# Mutating an antibody Fv against a DUF4102 domain-containing protein

The target, a DUF4102 domain-containing protein from Pseudomonadota: MAKQRDKLTDKEVKNATISERLRKLSDGRGLQLWIMPTGAKYWRLEFRHLGRRKLLALGTYPDVSLASARDKADAAPLH

The starting Fv: VH: EVQLVESGGGLIQPGGSLRLSCAASGFTISSAQMSWVRQAPGKGLEWVSVIAKKGSTYYADSVKGRFTISRDNSKNTLYLQMNSLRAEDTAVYYCARNFEGFFAYWGQGTLVTVSS VL: DIQMTQSPSSVSASVGDRVTITCRASQGILNMLAWYQQKPGKAPKLLIYAVDILYSGVPSRFSGSGSGTDFTLTISSLQPEDFATYYCQQAYNDALFTFGPGTKVDIK

Structure prediction before any mutation:
Amino acid sequence: MAKQRDKLTDKEVKNATISERLRKLSDGRGLQLWIMPTGAKYWRLEFRHLGRRKLLALGTYPDVSLASARDKADAAPLH
Amino acid sequence: EVQLVESGGGLIQPGGSLRLSCAASGFTISSAQMSWVRQAPGKGLEWVSVIAKKGSTYYADSVKGRFTISRDNSKNTLYLQMNSLRAEDTAVYYCARNFEGFFAYWGQGTLVTVSS
Amino acid sequence: DIQMTQSPSSVSASVGDRVTITCRASQGILNMLAWYQQKPGKAPKLLIYAVDILYSGVPSRFSGSGSGTDFTLTISSLQPEDFATYYCQQAYNDALFTFGPGTKVDIK
């Protein structure tokens, strides 16, 4: 069975490489780590609300850890 | 309370150099991505430079090779070294603290006038 | 570079009017878009970030919308304190931030 959530490890998040363009790493279920060209790392949750795609900012790594980002994603309104 | 206070602006001839300072309080400057943003008189906002938390630096093409962003963490101060100044560099220079790439905190600005 | 454009360049409106300002990016920027208000002689003030999230202390008459390349700032009922210049800004490339040219809102 393909893993549909909790795809990232703490090591992958910490050691994610930087690119000239924004990179996204998916944890599954809409949770993503965005690695910016400067190396800044932002947690984002993609979900649908009233038929439209939305992106929710969940904070910045490492202030928000992978575990905390998952907790925030699970607690977010799915609307 | 987060405060950013710019200084070092003034009148300079073309080809001259100035160093701007931005004294930060209410946070540790190395904990944030920091930028310089300028505004020529009567014109819009132009981003100039950013220093990332880990110290890498990036510049707008218009200033690349002439301006250097830096910080002194022991003084909690951001700098902009401006060399080979041109008339088009005349502007109010703002220090800004980035919040997820957005500019949530700004100083009052310091005026740089480059005129013969 | 990601070029940002704004429309209109200026607008005159009355107190109570609905004012709409648009911003277009030269490429997709996801939701990495902010709006700023600036009054003469003052530093800019963050109004909205991530397209539609109001920054702390910003009145609810301000709202943002859009995605990808096309974004809108709306003032639902213009107040006297709202006449200012408004700028959009992309943060998709945080090694090369860019601002829109600004939209001046004047009260009749």
């Amino acid at each position: 069975m393909a893993k549909q959530r909790d795809k990232l490890t703490d090591k992958e998040v910490k050691n994610a490489t930087i690119s000239e363009r924004l990179r996204k790493l998916s944890d599954g279920r809409g949770l993503q780590l965005w690695i910016m060209p400067t190396g800044a790392k932002y947690w984002r949750l993609e979900f649908r609300h009233l038929g439209r795609r939305k992106l929710l900012a969940l904070g910045t790594y490492p202030d928000v850890s992978l575990a905390s980002a998952r907790d925030k994603a699970d607690a977010a309104p799915l609307h | 309370e987060v405060q950013l206070v710019e200084s070092g602006g003034g009148l300079i001839q073309p080809g001259g150099s100035l160093r701007l300072s931005c004294a930060a309080s209410g946070f540790t400057i190395s904990s944030a991505q920091m930028s310089w943003v300028r505004q020529a008189p009567g014109k819009g906002l132009e981003w100039v430079s950013v220093i990332a938390k880990k110290g890498s630096t990036y510049y707008a093409d218009s200033v690349k090779g002439r301006f250097t962003i830096s910080r002194d963490n022991s003084k909690n101060t951001l700098y902009l070294q401006m060399n080979s100044l041109r008339a088009e560099d005349t502007a109010v220079y703002y220090c800004a603290r980035n919040f997820e790439g957005f500019f949530a905190y700004w100083g009052q600005g310091t005026l740089v006038t480059v005129s013969s | 570079d990601i070029q940002m454009t704004q429309s209109p360049s200026s607008v005159s409106a009355s107190v109570g009017d609905r004012v709409t300002i648009t911003c277009r990016a030269s490429q997709g920027i996801l939701n990495m878009l902010a709006w700023y208000q600036q009054k003469p002689g003052k530093a800019p003030k963050l109004l909205i970030y991530a397209v539609d999230i109001l920054y702390s202390g910003v009145p609810s008459r301000f709202s943002g919308s859009g995605s990808g390349t096309d974004f809108t700032l709306t003032i639902s009922s213009l107040q006297p304190e709202d006449f200012a210049t408004y700028y959009c800004q992309q943060a998709y490339n945080d090694a090369l931030f860019t601002f829109g040219p600004g939209t001046k809102v004047d009260i009749k």

Binder residues carry HC (heavy chain) or LC (light chain), and unprefixed residues belong to the target. Numbering is sequential along each chain.

The site combines strand residues, including Trp34, Met36, Tyr42, Arg44 and Leu55, with loop residues such as Leu22, Pro37 and Thr38. None of these binders has been made or assayed: structures and outcomes alike are computed. Each trial mutates the template, meaning the best design so far.

## Trial 1: HC Tyr58Arg

Does binding survive HC Tyr58Arg intact?

Result: No, it is predicted to weaken greatly. HC Tyr58, in CDR-H2, rests against Thr38, whereas the mutant cannot be placed reliably on the target. A flexible, charged side chain probably replaces the flat ring poorly. The template stays.

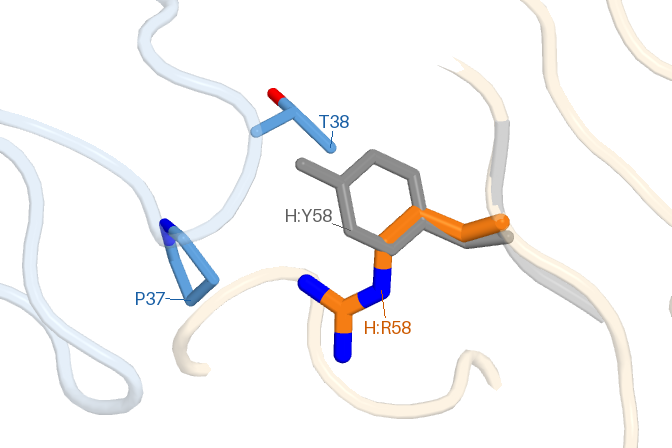
HC Tyr58Arg overlaid on the template's pose near Pro37 and Thr38, with the old side chain gray, the new one orange and target residues blue. Only one of the repeated predictions is pictured each time, with dashes for its possible hydrogen bonds; the text counts only contacts that most of the models share.

## Trial 2: HC Glu100Ile/LC Asp94Tyr

Can HC Glu100Ile/LC Asp94Tyr be made without losing binding?

Result: No, predicted binding drops sharply. In CDR-H3, HC Glu100 packs against Tyr42 and forms a salt bridge with Arg44. In CDR-L3, LC Asp94 lies against Met36 and Thr38, hydrogen-bonding to the latter's side chain and backbone. The mutant has no dependable pose. Losing either carboxylate could be responsible, and neither mutation is kept.

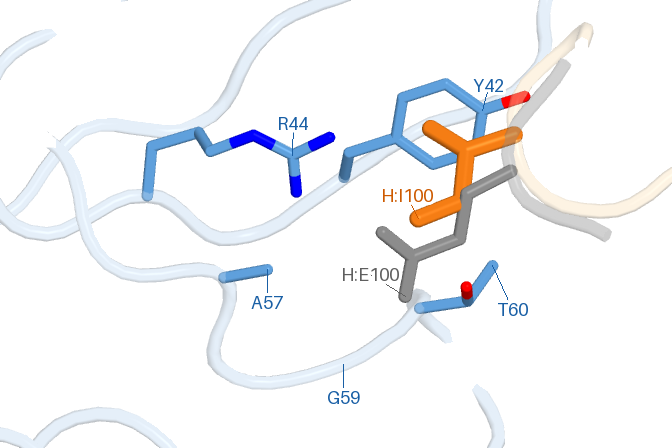
HC Glu100Ile on the template's pose, with Tyr42, Arg44, Ala57, Gly59 and Thr60.

## Trial 3: LC Asn31Asp

Which way does affinity move with LC Asn31Asp?

Result: Upward, in the prediction. LC Asn31, in CDR-L1, packs only against Leu55. Aspartate keeps that contact, adds packing with Trp34 and Arg44, and forms a salt bridge to Arg44. Meanwhile, HC Glu100 lets go of Arg44 and Tyr42. Adding negative charge at nearly the same size seems to give the arginine a better partner. This design becomes the template.

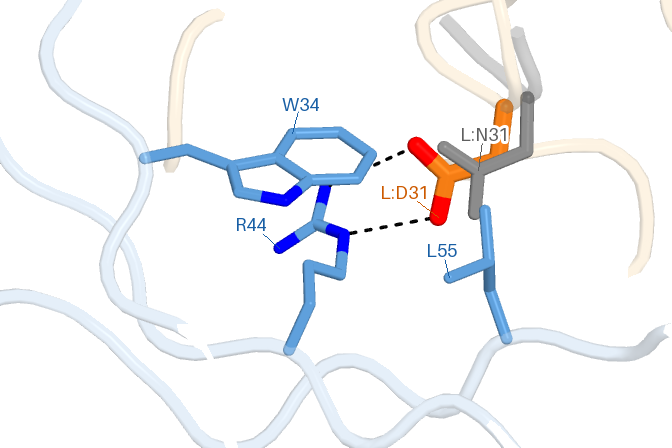
LC Asn31Asp with Trp34, Arg44 and Leu55.

## Trial 4: HC Ser56Tyr/LC Asp94Gln

What does HC Ser56Tyr/LC Asp94Gln do to affinity?

Result: It greatly reduces predicted affinity. HC Ser56, in CDR-H2, only grazes Thr38, and tyrosine finds no lasting contact. The Fv binds in a different pose, with LC Gln94 hydrogen-bonding to Lys72 and the Ala57 backbone instead of Thr38. This suggests that the aspartate anchors the original pose, although the bulky tyrosine may share the blame. Both mutations are dropped.

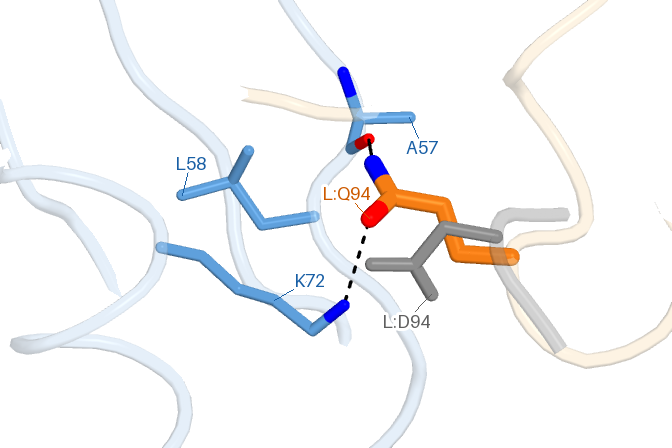
LC Asp94Gln with Ala57, Leu58 and Lys72, the template overlaid on the mutant's pose.

## Trial 5: LC Leu30Tyr/LC Ala95Pro

How does LC Leu30Tyr/LC Ala95Pro compare with the template?

Result: Binding is expected to be severely impaired. LC Leu30, in CDR-L1, sits against Leu22 and Trp34, while LC Ala95, in CDR-L3, brushes Pro37 and Thr38. No convincing pose emerges. Tyrosine may be too large, or proline may distort the loop beside LC Asp94. The template is unchanged.

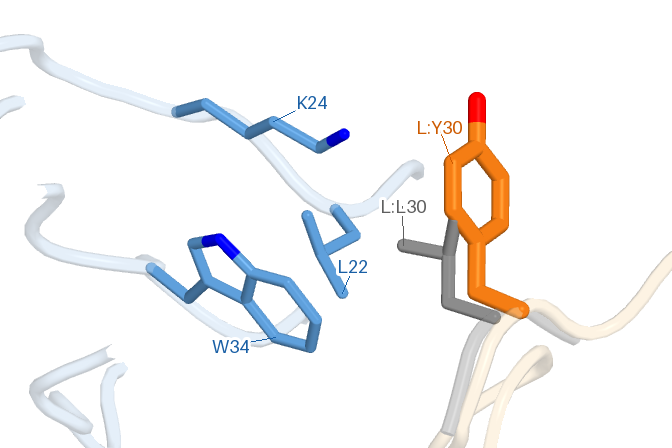
LC Leu30Tyr on the template's pose, with Leu22, Lys24 and Trp34.

## Trial 6: LC Asp31Asn/LC Ala95Val

Does LC Asp31Asn/LC Ala95Val do anything to binding?

Result: Yes, modelled binding is much weaker. The pose becomes uncertain, and the reversion removes the charge that pairs with Arg44. Because the starting design forms an interface with LC Asn31, the branched valine probably adds its own penalty, perhaps by crowding Pro37 and Thr38. Neither mutation carries forward.

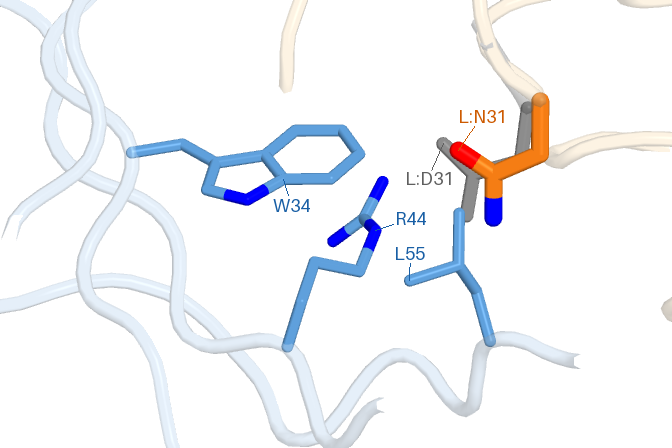
LC Asp31Asn on the template's pose, with Trp34, Arg44 and Leu55.

## Trial 7: HC Tyr58Phe

Does binding survive HC Tyr58Phe intact?

Result: Yes, predicted binding is about the same. Phenylalanine lies against Thr38 as tyrosine does. Together with the arginine result, this suggests that the ring matters more than the hydroxyl in this template, which keeps its tyrosine.

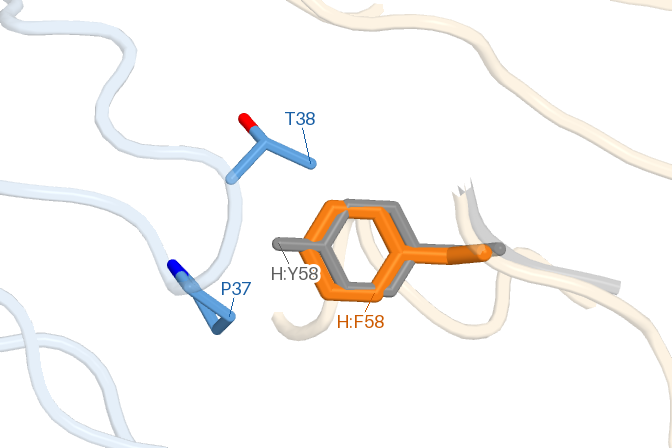
HC Tyr58Phe with Pro37 and Thr38.

## Trial 8: HC Gln33Asn/LC Leu30Glu

Can HC Gln33Asn/LC Leu30Glu be made without losing binding?

Result: Yes, binding is expected to improve. In CDR-H1, the shorter HC Asn33 retains glutamine's hydrogen bond to Thr38. LC Glu30 gives up leucine's contact with Leu22 but still packs against Trp34 and adds salt bridges to Lys24 and Arg53.

Elsewhere, HC Asn98 gains a hydrogen bond to Tyr42 and HC Glu100 settles against Gly59, although HC Lys54 now approaches the like-charged Lys41. The salt bridges are a plausible source of the gain, but neither mutation is tried alone. Both enter the template.

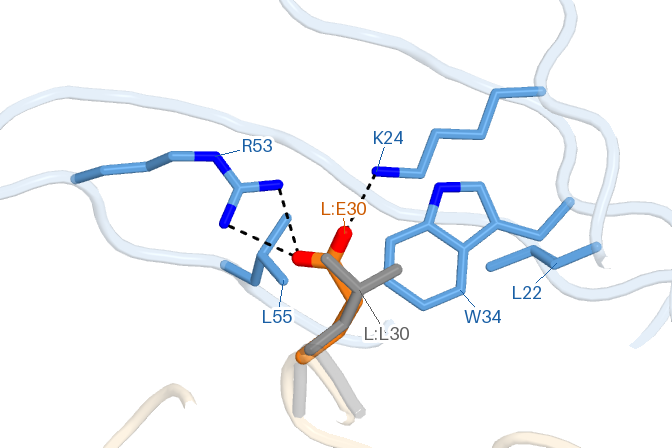
LC Leu30Glu with Leu22, Lys24, Trp34, Arg53 and Leu55.

## Trial 9: HC Tyr58Phe/HC Phe99Tyr

Which way does affinity move with HC Tyr58Phe/HC Phe99Tyr?

Result: Downward, as computed. In this template, HC Tyr58 also hydrogen-bonds to the Pro37 backbone, and phenylalanine preserves only the Thr38 packing. HC position 99, in CDR-H3, makes no consistent target contact with either ring, yet its neighbors lose hydrogen bonds: HC Asn98 to Tyr42 and HC Glu100 to Thr60. Since HC Tyr58Phe is neutral in trial 7, its hydroxyl may matter more now, or HC Tyr99 may disturb the loop. The template stays.

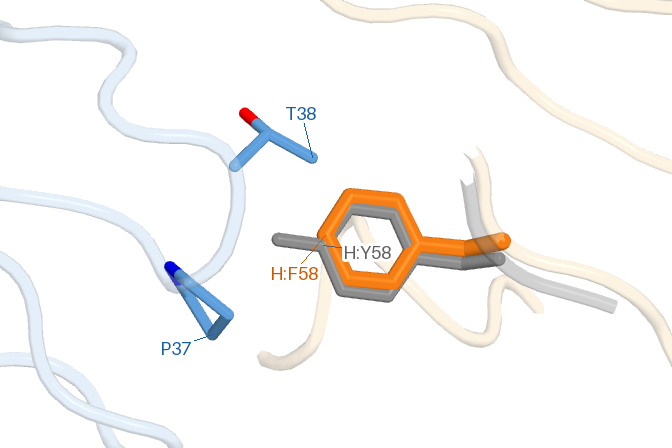
HC Tyr58Phe beside Pro37 and Thr38.

## Trial 10: LC Glu30Asp

What does LC Glu30Asp do to affinity?

Result: It lowers predicted affinity steeply. Aspartate keeps the Lys24 salt bridge and Trp34 packing but loses Arg53. The hydrogen bonds from HC Asn98 to Tyr42 and HC Glu100 to Thr60 also disappear, as does LC Asp31's packing against Arg44. A salt bridge gained between LC Asp52 and Lys54 does not compensate. With charge unchanged, glutamate's extra methylene appears to supply necessary reach, and it is retained.

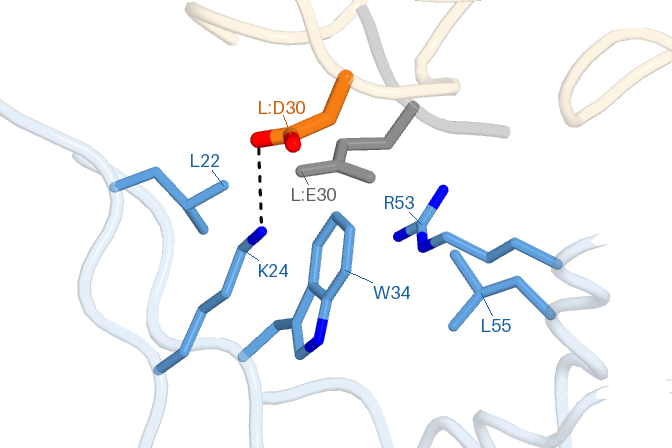
LC Glu30Asp with Leu22, Lys24, Trp34, Arg53 and Leu55.

## Trial 11: HC Gly101Arg

How does HC Gly101Arg compare with the template?

Result: Binding is predicted to be far poorer. HC Gly101, in CDR-H3, hydrogen-bonds to Tyr42 through its backbone, while the mutant yields no trustworthy pose. Such a close approach probably leaves little room for arginine. Glycine stays.

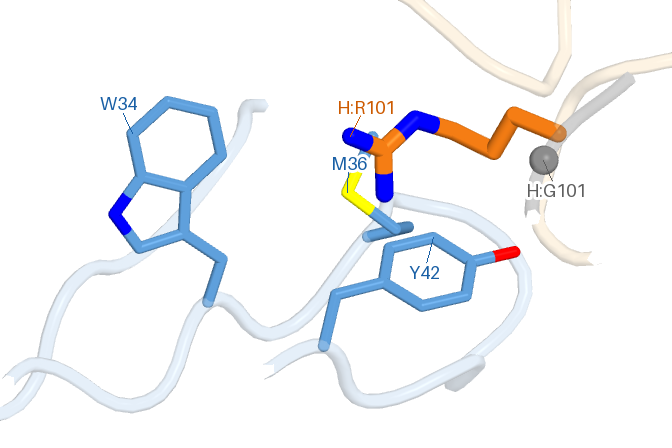
HC Gly101Arg on the template's pose, with Trp34, Met36 and Tyr42.

## Trial 12: LC Asn93Phe

Does LC Asn93Phe do anything to binding?

Result: Yes, it greatly weakens computed binding. LC Asn93, in CDR-L3, merely skims Pro37, yet the mutant has no reliable placement. That slight contact does not explain the loss; perhaps the ring crowds the interface or reshapes the loop. The mutation is discarded.

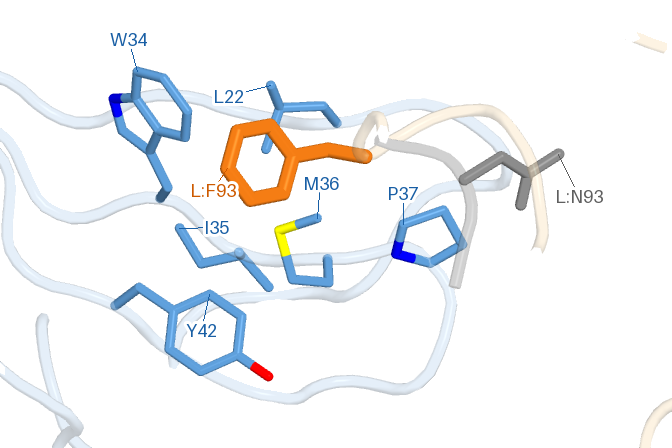
LC Asn93Phe on the template's pose, with Leu22, Trp34, Met36, Pro37 and Tyr42.

## Trial 13: LC Asn93Asp/LC Leu96Ser

Does binding survive LC Asn93Asp/LC Leu96Ser intact?

Result: Yes, it is predicted to hold about steady. LC Asp93 touches Pro37 as lightly as asparagine does, and LC position 96, also in CDR-L3, has no persistent target contact before or after. This fits a preference for a small polar residue at LC position 93. With no clear gain, the template stands.

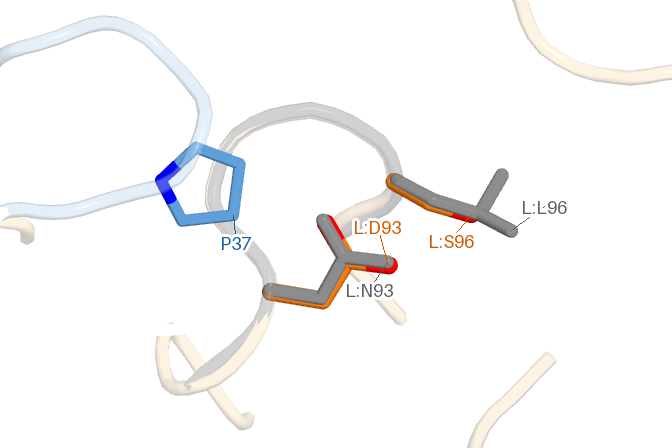
LC Asn93Asp/LC Leu96Ser with Pro37.

## Trial 14: LC Asp94Trp

Can LC Asp94Trp be made without losing binding?

Result: No, a large drop is predicted. No dependable pose remains. Tryptophan is probably too bulky beside Met36 and Thr38, and it cannot accept hydrogen bonds as the carboxylate does. Aspartate is kept.

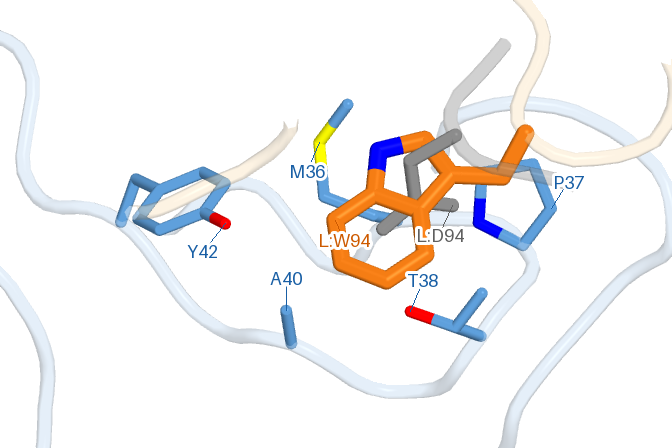
LC Asp94Trp on the template's pose, with Met36, Pro37, Thr38, Ala40 and Tyr42.

## Trial 15: LC Asp94Leu

Which way does affinity move with LC Asp94Leu?

Result: Sharply downward, in the prediction. The pose is again uncertain. Leucine is much closer to aspartate in size, so the missing hydrogen bonds to Thr38 and lost charge seem a likelier cause than bulk alone. The template is unchanged.

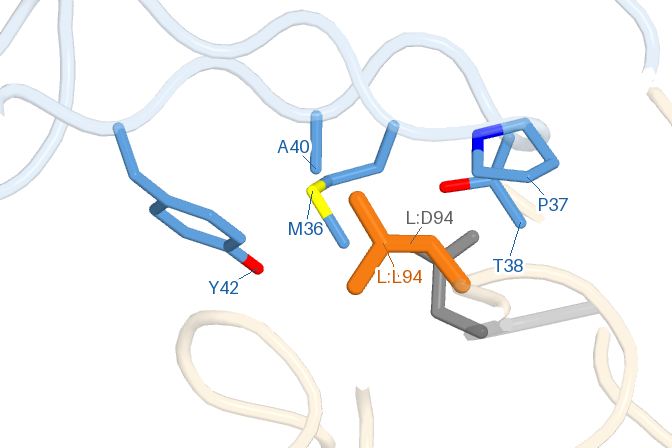
LC Asp94Leu on the template's pose, with Met36, Pro37, Thr38, Ala40 and Tyr42.

## The resulting design

The best design is that of trial 8, carrying HC Gln33Asn/LC Leu30Glu/LC Asn31Asp. Its interface is modelled with confidence, and its predicted binding is far better than the starting Fv's.

Its sequence: VH: EVQLVESGGGLIQPGGSLRLSCAASGFTISSANMSWVRQAPGKGLEWVSVIAKKGSTYYADSVKGRFTISRDNSKNTLYLQMNSLRAEDTAVYYCARNFEGFFAYWGQGTLVTVSS VL: DIQMTQSPSSVSASVGDRVTITCRASQGIEDMLAWYQQKPGKAPKLLIYAVDILYSGVPSRFSGSGSGTDFTLTISSLQPEDFATYYCQQAYNDALFTFGPGTKVDIK

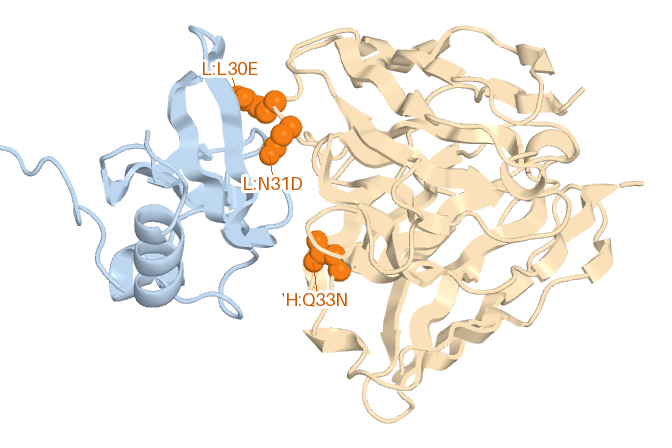
The whole final complex, with the target pale blue, the binder pale orange and the side chains that differ from the start as orange spheres.

## What the target wants

The predictions favor acidic CDR-L1 side chains against the target's basic strand residues: LC Glu30, long enough to reach Lys24 and Arg53, and LC Asp31 for Arg44. Nonpolar packing comes from LC Met32 on Trp34 and Tyr42 and from LC Tyr92 on Leu22, though neither binder position is varied.

Around Thr38, they favor hydrogen bonds from LC Asp94 and an amide at HC position 33, plus an aromatic ring at HC position 58, where tyrosine also reaches the Pro37 backbone. CDR-H3 holds Tyr42 through HC Asn98 and the HC Gly101 backbone, and Thr60 through HC Glu100.

The predictions argue against replacing LC Asp94, shortening LC Glu30, placing arginine at HC positions 58 or 101, or putting a large ring at LC position 93. LC Ala95 also seems best left alone, although that evidence comes only from paired mutations.